Q: A lone tryptophan sits in a helix of the target, a pentatricopeptide repeat-containing protein from rosids. How does this 88-residue minibinder meet it?

Target: MPEHATRIYKKMIQNGVEPSIHTFNMMMKSYFMARNYEMGRAVWEEMMKRGICPGDNSYTVLIRGLIGEGKSRGV

Starting binder: MEEERIREEFEEIIVEVLNGDSEGEKEIKERLKEYNPSQVISFFIIFIVVLREMIEKNDGDISEETVERVIQFIIKVLKSYFKNYAKL

In silico complex, binder last:
Amino acid sequence: MPEHATRIYKKMIQNGVEPSIHTFNMMMKSYFMARNYEMGRAVWEEMMKRGICPGDNSYTVLIRGLIGEGKSRGV
Amino acid sequence: MEEERIREEFEEIIVEVLNGDSEGEKEIKERLKEYNPSQVISFFIIFIVVLREMIEKNDGDISEETVERVIQFIIKVLKSYFKNYAKL
């Protein structure tokens, strides 16, 4: 549901609410699972532009979103 | 097509990493020295997408242990690259 996550993000910005790393991770996961790699990359870049450094969850989202959560679970 | 040529290049690097060949890992680290953050994330998006396709295609020939090792390598490289960003 990447369009839903994007609407929430825009509403946060409109209301002066600063997005957190959790917001960006959720948006990235949604886009990567939908195979929308360009938008997933764009969300990552926006996170970086805002000075929000990736954390362990950001890397996990990148990998699990692109591979699929069930495929990496057993390893 | 341009996407197919890029995919084949990534498959070659990924095979080296899957086989535990240090040349593949060294090549990745050397490339990243010249990359900006946008290029780094684009590189690994393609890497992981191609890796997923190879895992699906190989019908279990790639062990779960091997996949986990490659995942931990990717995480280690990404954390190392972006560690310096936290200082800036």
């Amino acid at each position: 549901m990447p369009e839903h996550a994007t609407r929430i993000y825009k509403k946060m910005i409109q209301n002066g609410v600063e997005p957190s790393i959790h917001t960006f991770n959720m948006m990235m996961k949604s886009y990567f699972m939908a195979r929308n790699y360009e938008m997933g990359r764009a969300v990552w870049e926006e996170m970086m532009k805002r000075g929000i450094c990736p954390g362990d969850n950001s890397y996990t989202v990148l990998i699990r979103g692109l591979i699929g959560e069930g495929k990496s679970r057993g390893v | 097509m341009e996407e197919e040529r890029i995919r084949e290049e990534f498959e070659e690097i990924i095979v080296e990493v899957l086989n535990g060949d240090s040349e593949g890992e060294k090549e990745i680290k050397e490339r990243l020295k010249e990359y900006n953050p946008s290029q780094v994330i684009s590189f690994f998006i393609i890497f992981i997408v191609v890796l997923r396709e190879m895992i699906e295609k190989n019908d279990g020939d790639i062990s779960e242990e091997t996949v986990e090792r490659v995942i931990q390598f990717i995480i280690k490289v990404l954390k190392s690259y972006f560690k310096n960003y936290a200082k800036l």

A: The binder's Ile41 and Phe82, on helices 3 and 4, rest against that tryptophan, Trp44, while other nonpolar side chains cover the target's Met48, Ile63, Leu66 and Ile67. All structures and outcomes here are computed, not measured, so real binding may differ.

Q: What happens to affinity when S38T+E56K+V67L is introduced into the binder?

A: Predicted affinity falls. Ser38, on binder helix 3, hydrogen-bonds to the target's Glu45, whereas the binder's Glu56 and Val67 have no steady partner across the interface. The mutant cannot be placed reliably, and no single mutation can be blamed.

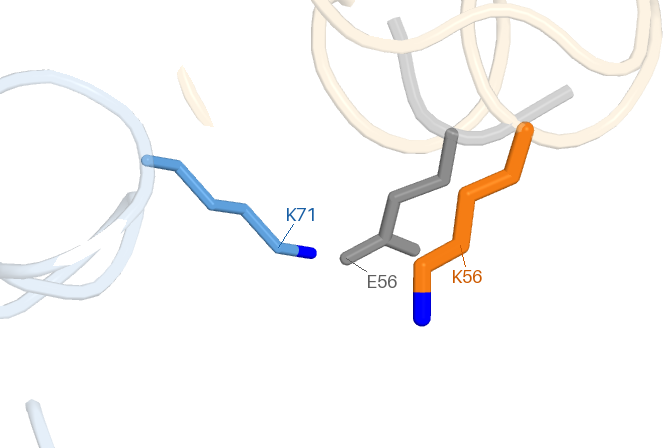
E56K is overlaid on the earlier pose near the target's Lys71, with the old side chain gray, the new one orange and target residues blue. Each close-up shows one of several predicted models, with close polar atoms joined by dashes; a bond that most other predictions lack is treated as absent in the text.

Q: How does binding shift, if at all, with E64L?

A: It shifts sharply downward in the prediction, leaving no dependable pose. Glu64, on binder helix 4, makes no lasting contact with the target, so contacts don't explain the loss.

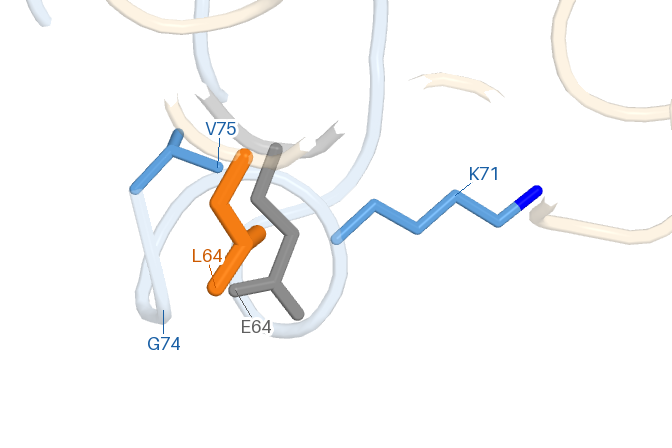
E64L is overlaid on the earlier pose, with the target's Lys71, Gly74 and Val75.

Q: Does E64Q+I74A+F82N reduce affinity?

A: Yes, modelled affinity drops steeply, and the docking becomes uncertain. On binder helix 4, Ile74 only grazes the target's Ile63, but Phe82 lies against its Trp44, Met48 and Pro54. A small polar asparagine probably covers that patch poorly, though Glu64 is also replaced again.

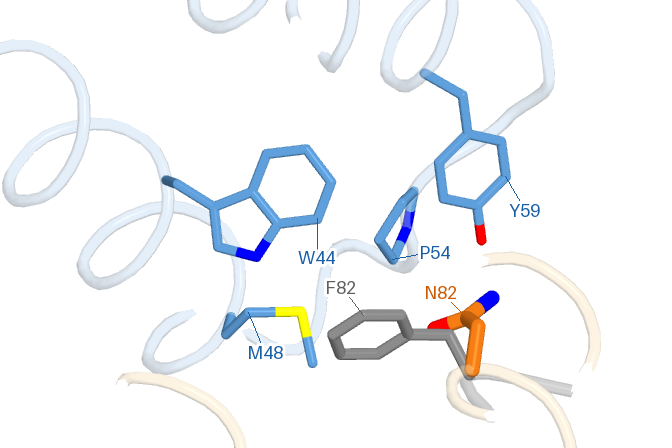
F82N is overlaid on the earlier pose among the target's Trp44, Met48, Pro54 and Tyr59.

Q: Does S38L damage the interface?

A: Yes, binding is expected to suffer badly, with no convincing placement. Leucine cannot make the serine's hydrogen bond to the target's Glu45, and its bulk may fit poorly there.

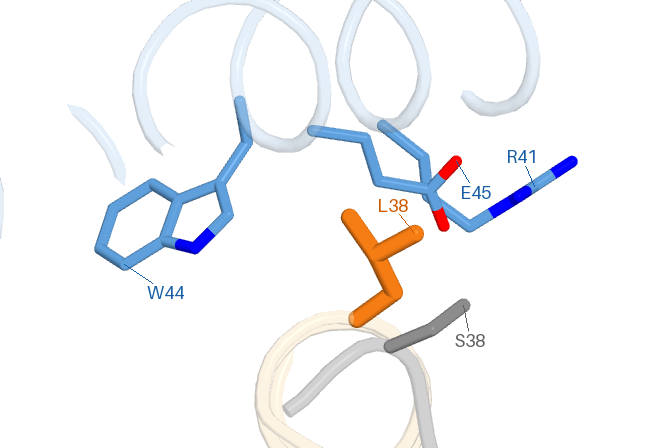
S38L is overlaid on the earlier pose beside the target's Arg41, Trp44 and Glu45.

Q: Rank K79I against the running best: which binds more strongly?

A: The running best, still the starting design, by a wide predicted margin. Lys79, on binder helix 4, forms a salt bridge with the target's Asp56 and leans on its Tyr59. The mutant finds no settled pose, plausibly because isoleucine lacks both the charge and the reach.

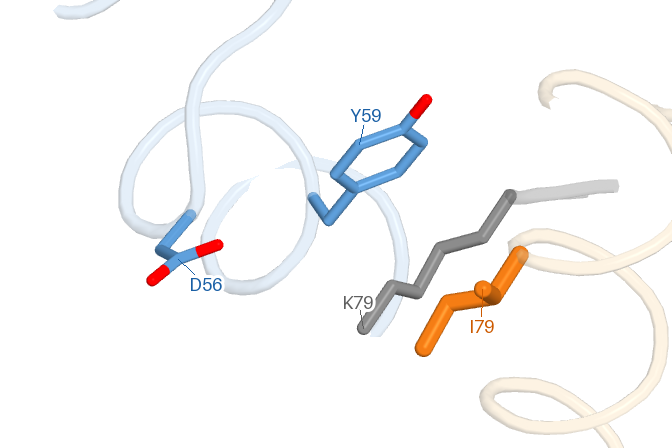
K79I is shown with the target's Asp56 and Tyr59.

Q: What happens to affinity with S42D+I48F+E64D?

A: Computed affinity holds about steady, so these mutations are not kept. On binder helix 3, Asp42 forms a salt bridge with the target's Arg41, which serine only brushes, and Phe48 covers the target's Ile63, Leu66 and Ile67 as isoleucine does. The binder's Asp64 still has no steady contact, but it keeps a negative charge, which may be why it is tolerated.

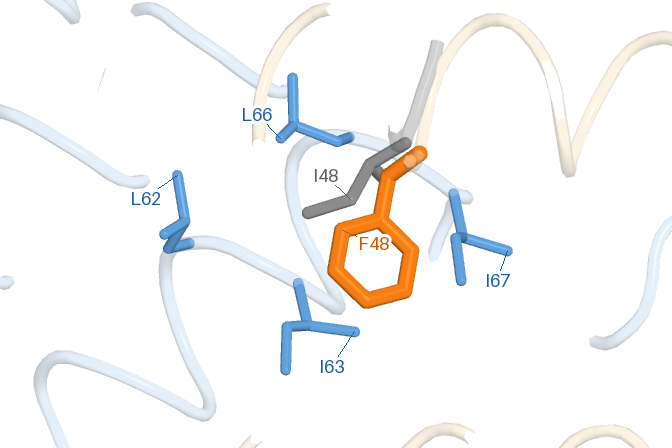
I48F is shown with the target's Leu62, Ile63, Leu66 and Ile67.

Q: Does binding shift with I45T+R52I?

A: It shifts far downward in the model. On binder helix 3, Ile45 touches the target's Phe32, Tyr37, Arg41 and Leu66, and the binder's Arg52 hydrogen-bonds to the target's Tyr37 and Leu66 backbone. Giving up nonpolar surface and those bonds together may be why no reliable pose emerges.

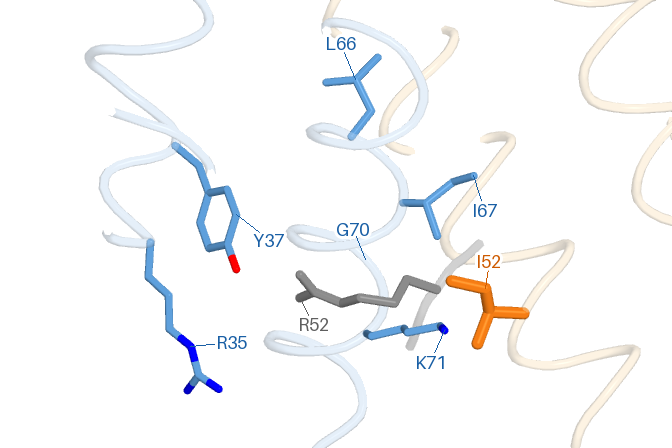
R52I is shown with target residues including Arg35, Tyr37, Leu66 and Ile67.

Q: Does I45A+I48F+A86L reduce affinity?

A: No, predicted affinity increases, and this becomes the running best. The binder's Ala45 only skims the target, its Phe48 retains the isoleucine's partners, and its Leu86, on helix 4, meets the target's Gly51, where alanine grazes Cys53.

The binder also shifts position. Its Val49 leaves the target's Tyr37 for Gly70 and Arg73, and its Arg52 trades both hydrogen bonds for one to the target's Gly70 backbone. The smaller alanine may permit this resettling, but the three mutations share the credit.

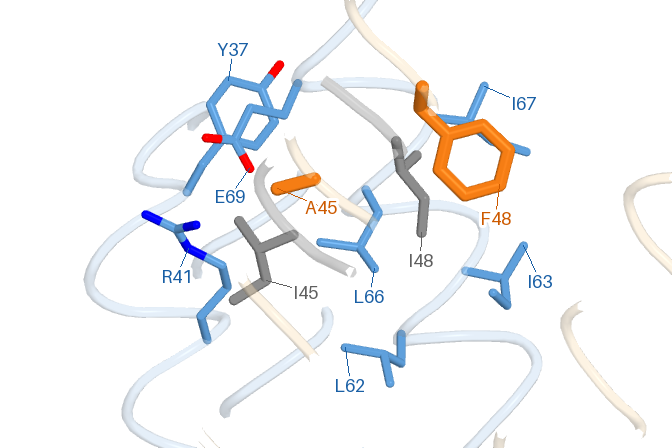
I48F and I45A are shown with target residues including Arg41, Ile63, Leu66, Ile67 and Glu69.

Q: Is the interface harmed by F48M+E53L+I74E?

A: Yes, modelled binding suffers greatly, and the pose is unresolved. The binder loses its Phe48 ring and gains a charge at position 74, near the target's nonpolar Ile63; either could be costly. The binder's Glu53 has no steady contact to lose.

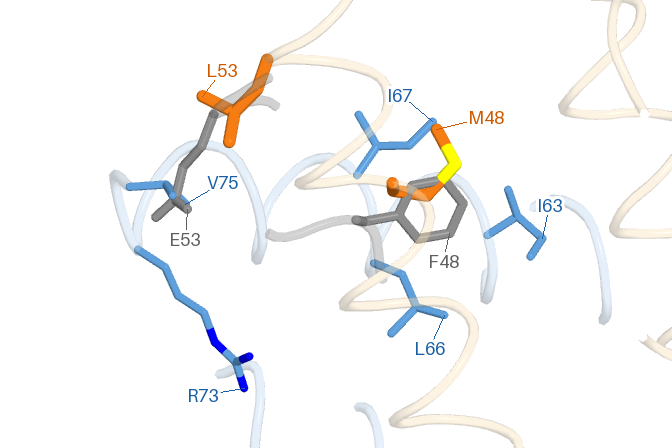
F48M and E53L are shown with the target's Ile63, Leu66, Ile67, Arg73 and Val75.

Q: Which binds more strongly, I41L or the running best?

A: The mutant is predicted to be stronger and is carried forward. Leucine touches the same target residues as isoleucine: Arg41, Trp44 and Leu62. Elsewhere, the binder's Ile74 takes over from its Leu78 against the target's Ile63, and the binder's Leu86 reaches the target's Met48. Moving the side chain's branch point outward seems to let the helices seat better.

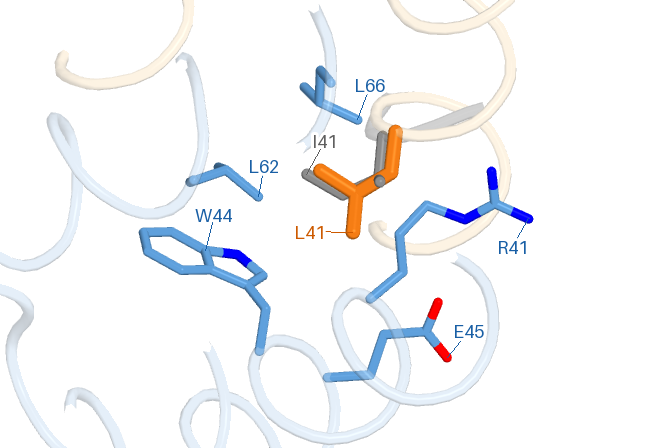
I41L is shown with the target's Arg41, Trp44, Glu45, Leu62 and Leu66.

Q: What does introducing I46L do to affinity?

A: Expected affinity stays about level, and the running best stands. Neither side chain at this position on binder helix 3 engages the target steadily.

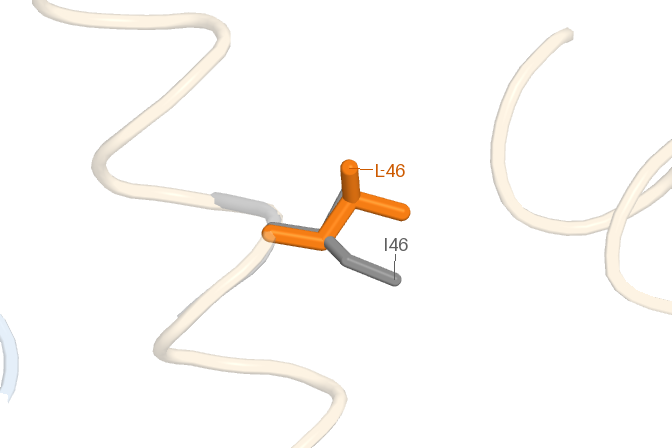
I46L is shown with no target residue close enough to draw.

Q: Which way, if any, does binding move with F48H+F82Y+Y85F?

A: Steeply downward in the prediction, with no trustworthy pose. Histidine brings polarity to the target's Ile63, Leu66 and Ile67. On binder helix 4, position 82 gains a hydroxyl near the target's Trp44, Met48 and Tyr59, while position 85 loses one beside that same methionine. Burying polar groups is a plausible cause, but the effects can't be separated.

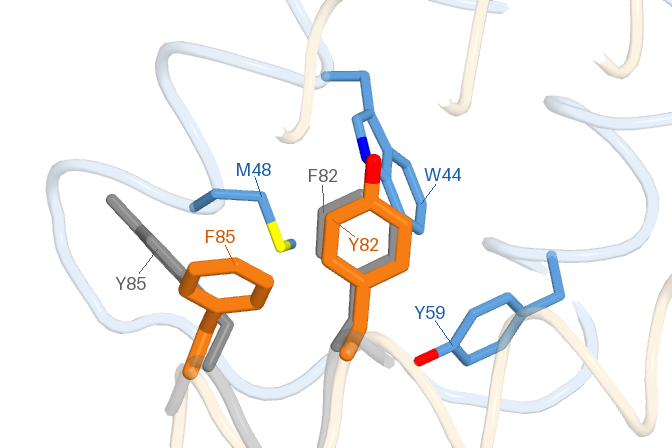
F82Y and Y85F are shown with the target's Trp44, Met48 and Tyr59.

Q: Does K79R+L86A lower affinity?

A: Yes, computed affinity decreases greatly. Arginine preserves the contacts with the target's Asp56 and Tyr59, but alanine gives up the target's Met48 and Gly51 for Cys53. The binder's Phe48, Phe82 and Leu88 also lose touch with the target's Ile63, Tyr59 and Cys53, respectively. That points toward the lost leucine, without clearing the arginine.

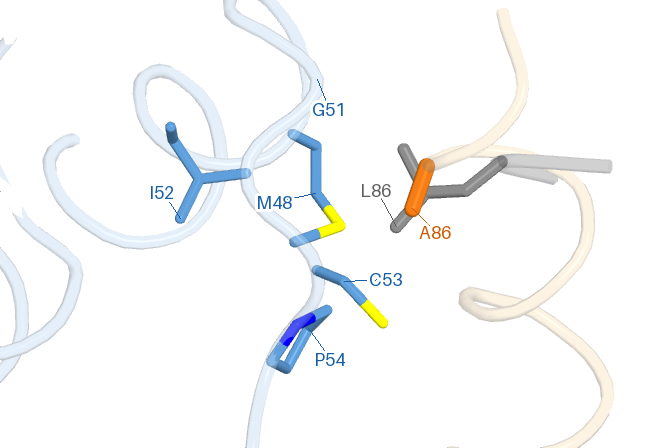
L86A is shown with the target's Met48, Gly51, Ile52, Cys53 and Pro54.

Q: Does V49S+R52F damage the interface?

A: No, it is expected to benefit binding, and it becomes the running best. The binder's Ser49 stays against the target's Gly70 and Arg73 and takes over the arginine's hydrogen bond to the Gly70 backbone, while the binder's Phe52 lies on the target's Ile67 and Lys71. The pair seems to divide the polar and nonpolar work. Along helix 3, the binder's Leu41, Ser42 and Ala45 also gain contacts with the target's Leu66, Arg41 and Glu69, respectively.

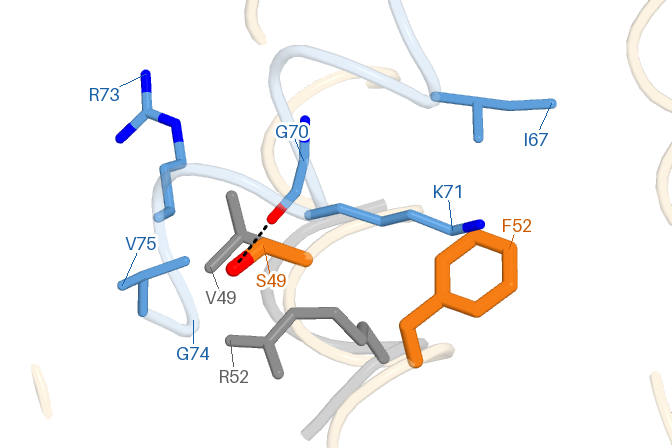
V49S and R52F are shown with target residues including Ile67, Gly70, Lys71 and Arg73.

Q: How does G20D+I46L+S49A rank against the running best?

A: They look about equivalent in the model, so nothing is carried forward. Binder position 20, in a loop, has no steady contact, and position 46 only brushes the target's Arg73. The binder's Ala49 still touches the target's Gly70 without the hydrogen bond, suggesting that this bond is dispensable.

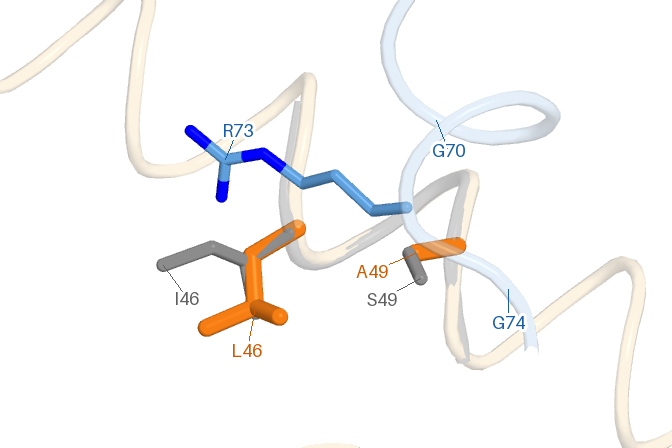
S49A and I46L are shown with the target's Gly70, Arg73 and Gly74.

Q: What happens to affinity when E2T+S42K+L78M is introduced?

A: Predicted affinity rises, and the mutations are kept. On binder helix 4, Met78 reaches the target's Leu62 and Leu66, whereas leucine rests on its Tyr59. The binder's Lys42 lies along the target's Arg41 despite their like charges, replacing a hydrogen bond, and binder position 2, in a loop, stays uninvolved.

The binder's Ser38 regains its bond to the target's Glu45, while the binder's Ile71 and Ile74 come away from the target's Ile67 and Ile63. Flexible methionine may suit the nonpolar surface better, though its contribution isn't isolated.

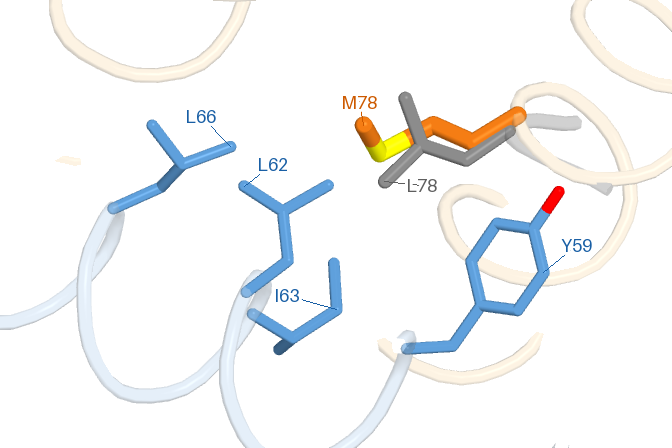
L78M is shown with the target's Tyr59, Leu62, Ile63 and Leu66.

Q: Which design is best overall?

A: That last mutant, predicted to bind far better than the start. It carries E2T+I41L+S42K+I45A+I48F+V49S+R52F+L78M+A86L, and its interface is modelled with confidence.

Final binder: MTEERIREEFEEIIVEVLNGDSEGEKEIKERLKEYNPSQVLKFFAIFFSVLFEMIEKNDGDISEETVERVIQFIIKVMKSYFKNYLKL

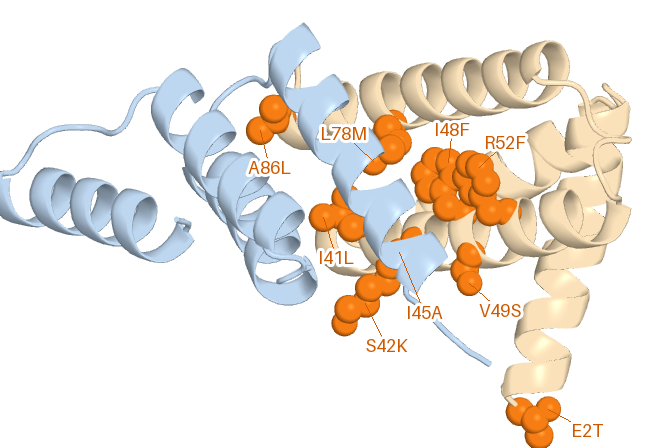
The final complex shows the target in pale blue and the binder in pale orange, with side chains that differ from the start as orange spheres.

Q: What does this target want from a binder?

A: The predictions favor a broad nonpolar face on binder helices 3 and 4. The binder's Leu41, Phe48, Phe52, Ile75 and Met78 cover the target's Leu62, Ile63, Leu66 and Ile67, and the binder's Phe82, Tyr85 and Leu86 cover the patch around the target's Trp44 and Met48. Only Leu41 shows its benefit in isolation. Small residues suit binder positions 45 and 49, opposite the target's Glu69 and Gly70. Among polar contacts, the binder's Ser38 pairs with the target's Glu45, and the binder's Lys79 with the target's Asp56.

In the binder, the predictions disfavor larger residues at 38, removing the charge at 79 and, for reasons the contacts don't reveal, losing the acidic residue at 64. Less certainly, since those mutations come in groups, they argue against shrinking Leu86 or adding polarity at 48, 74 or 82.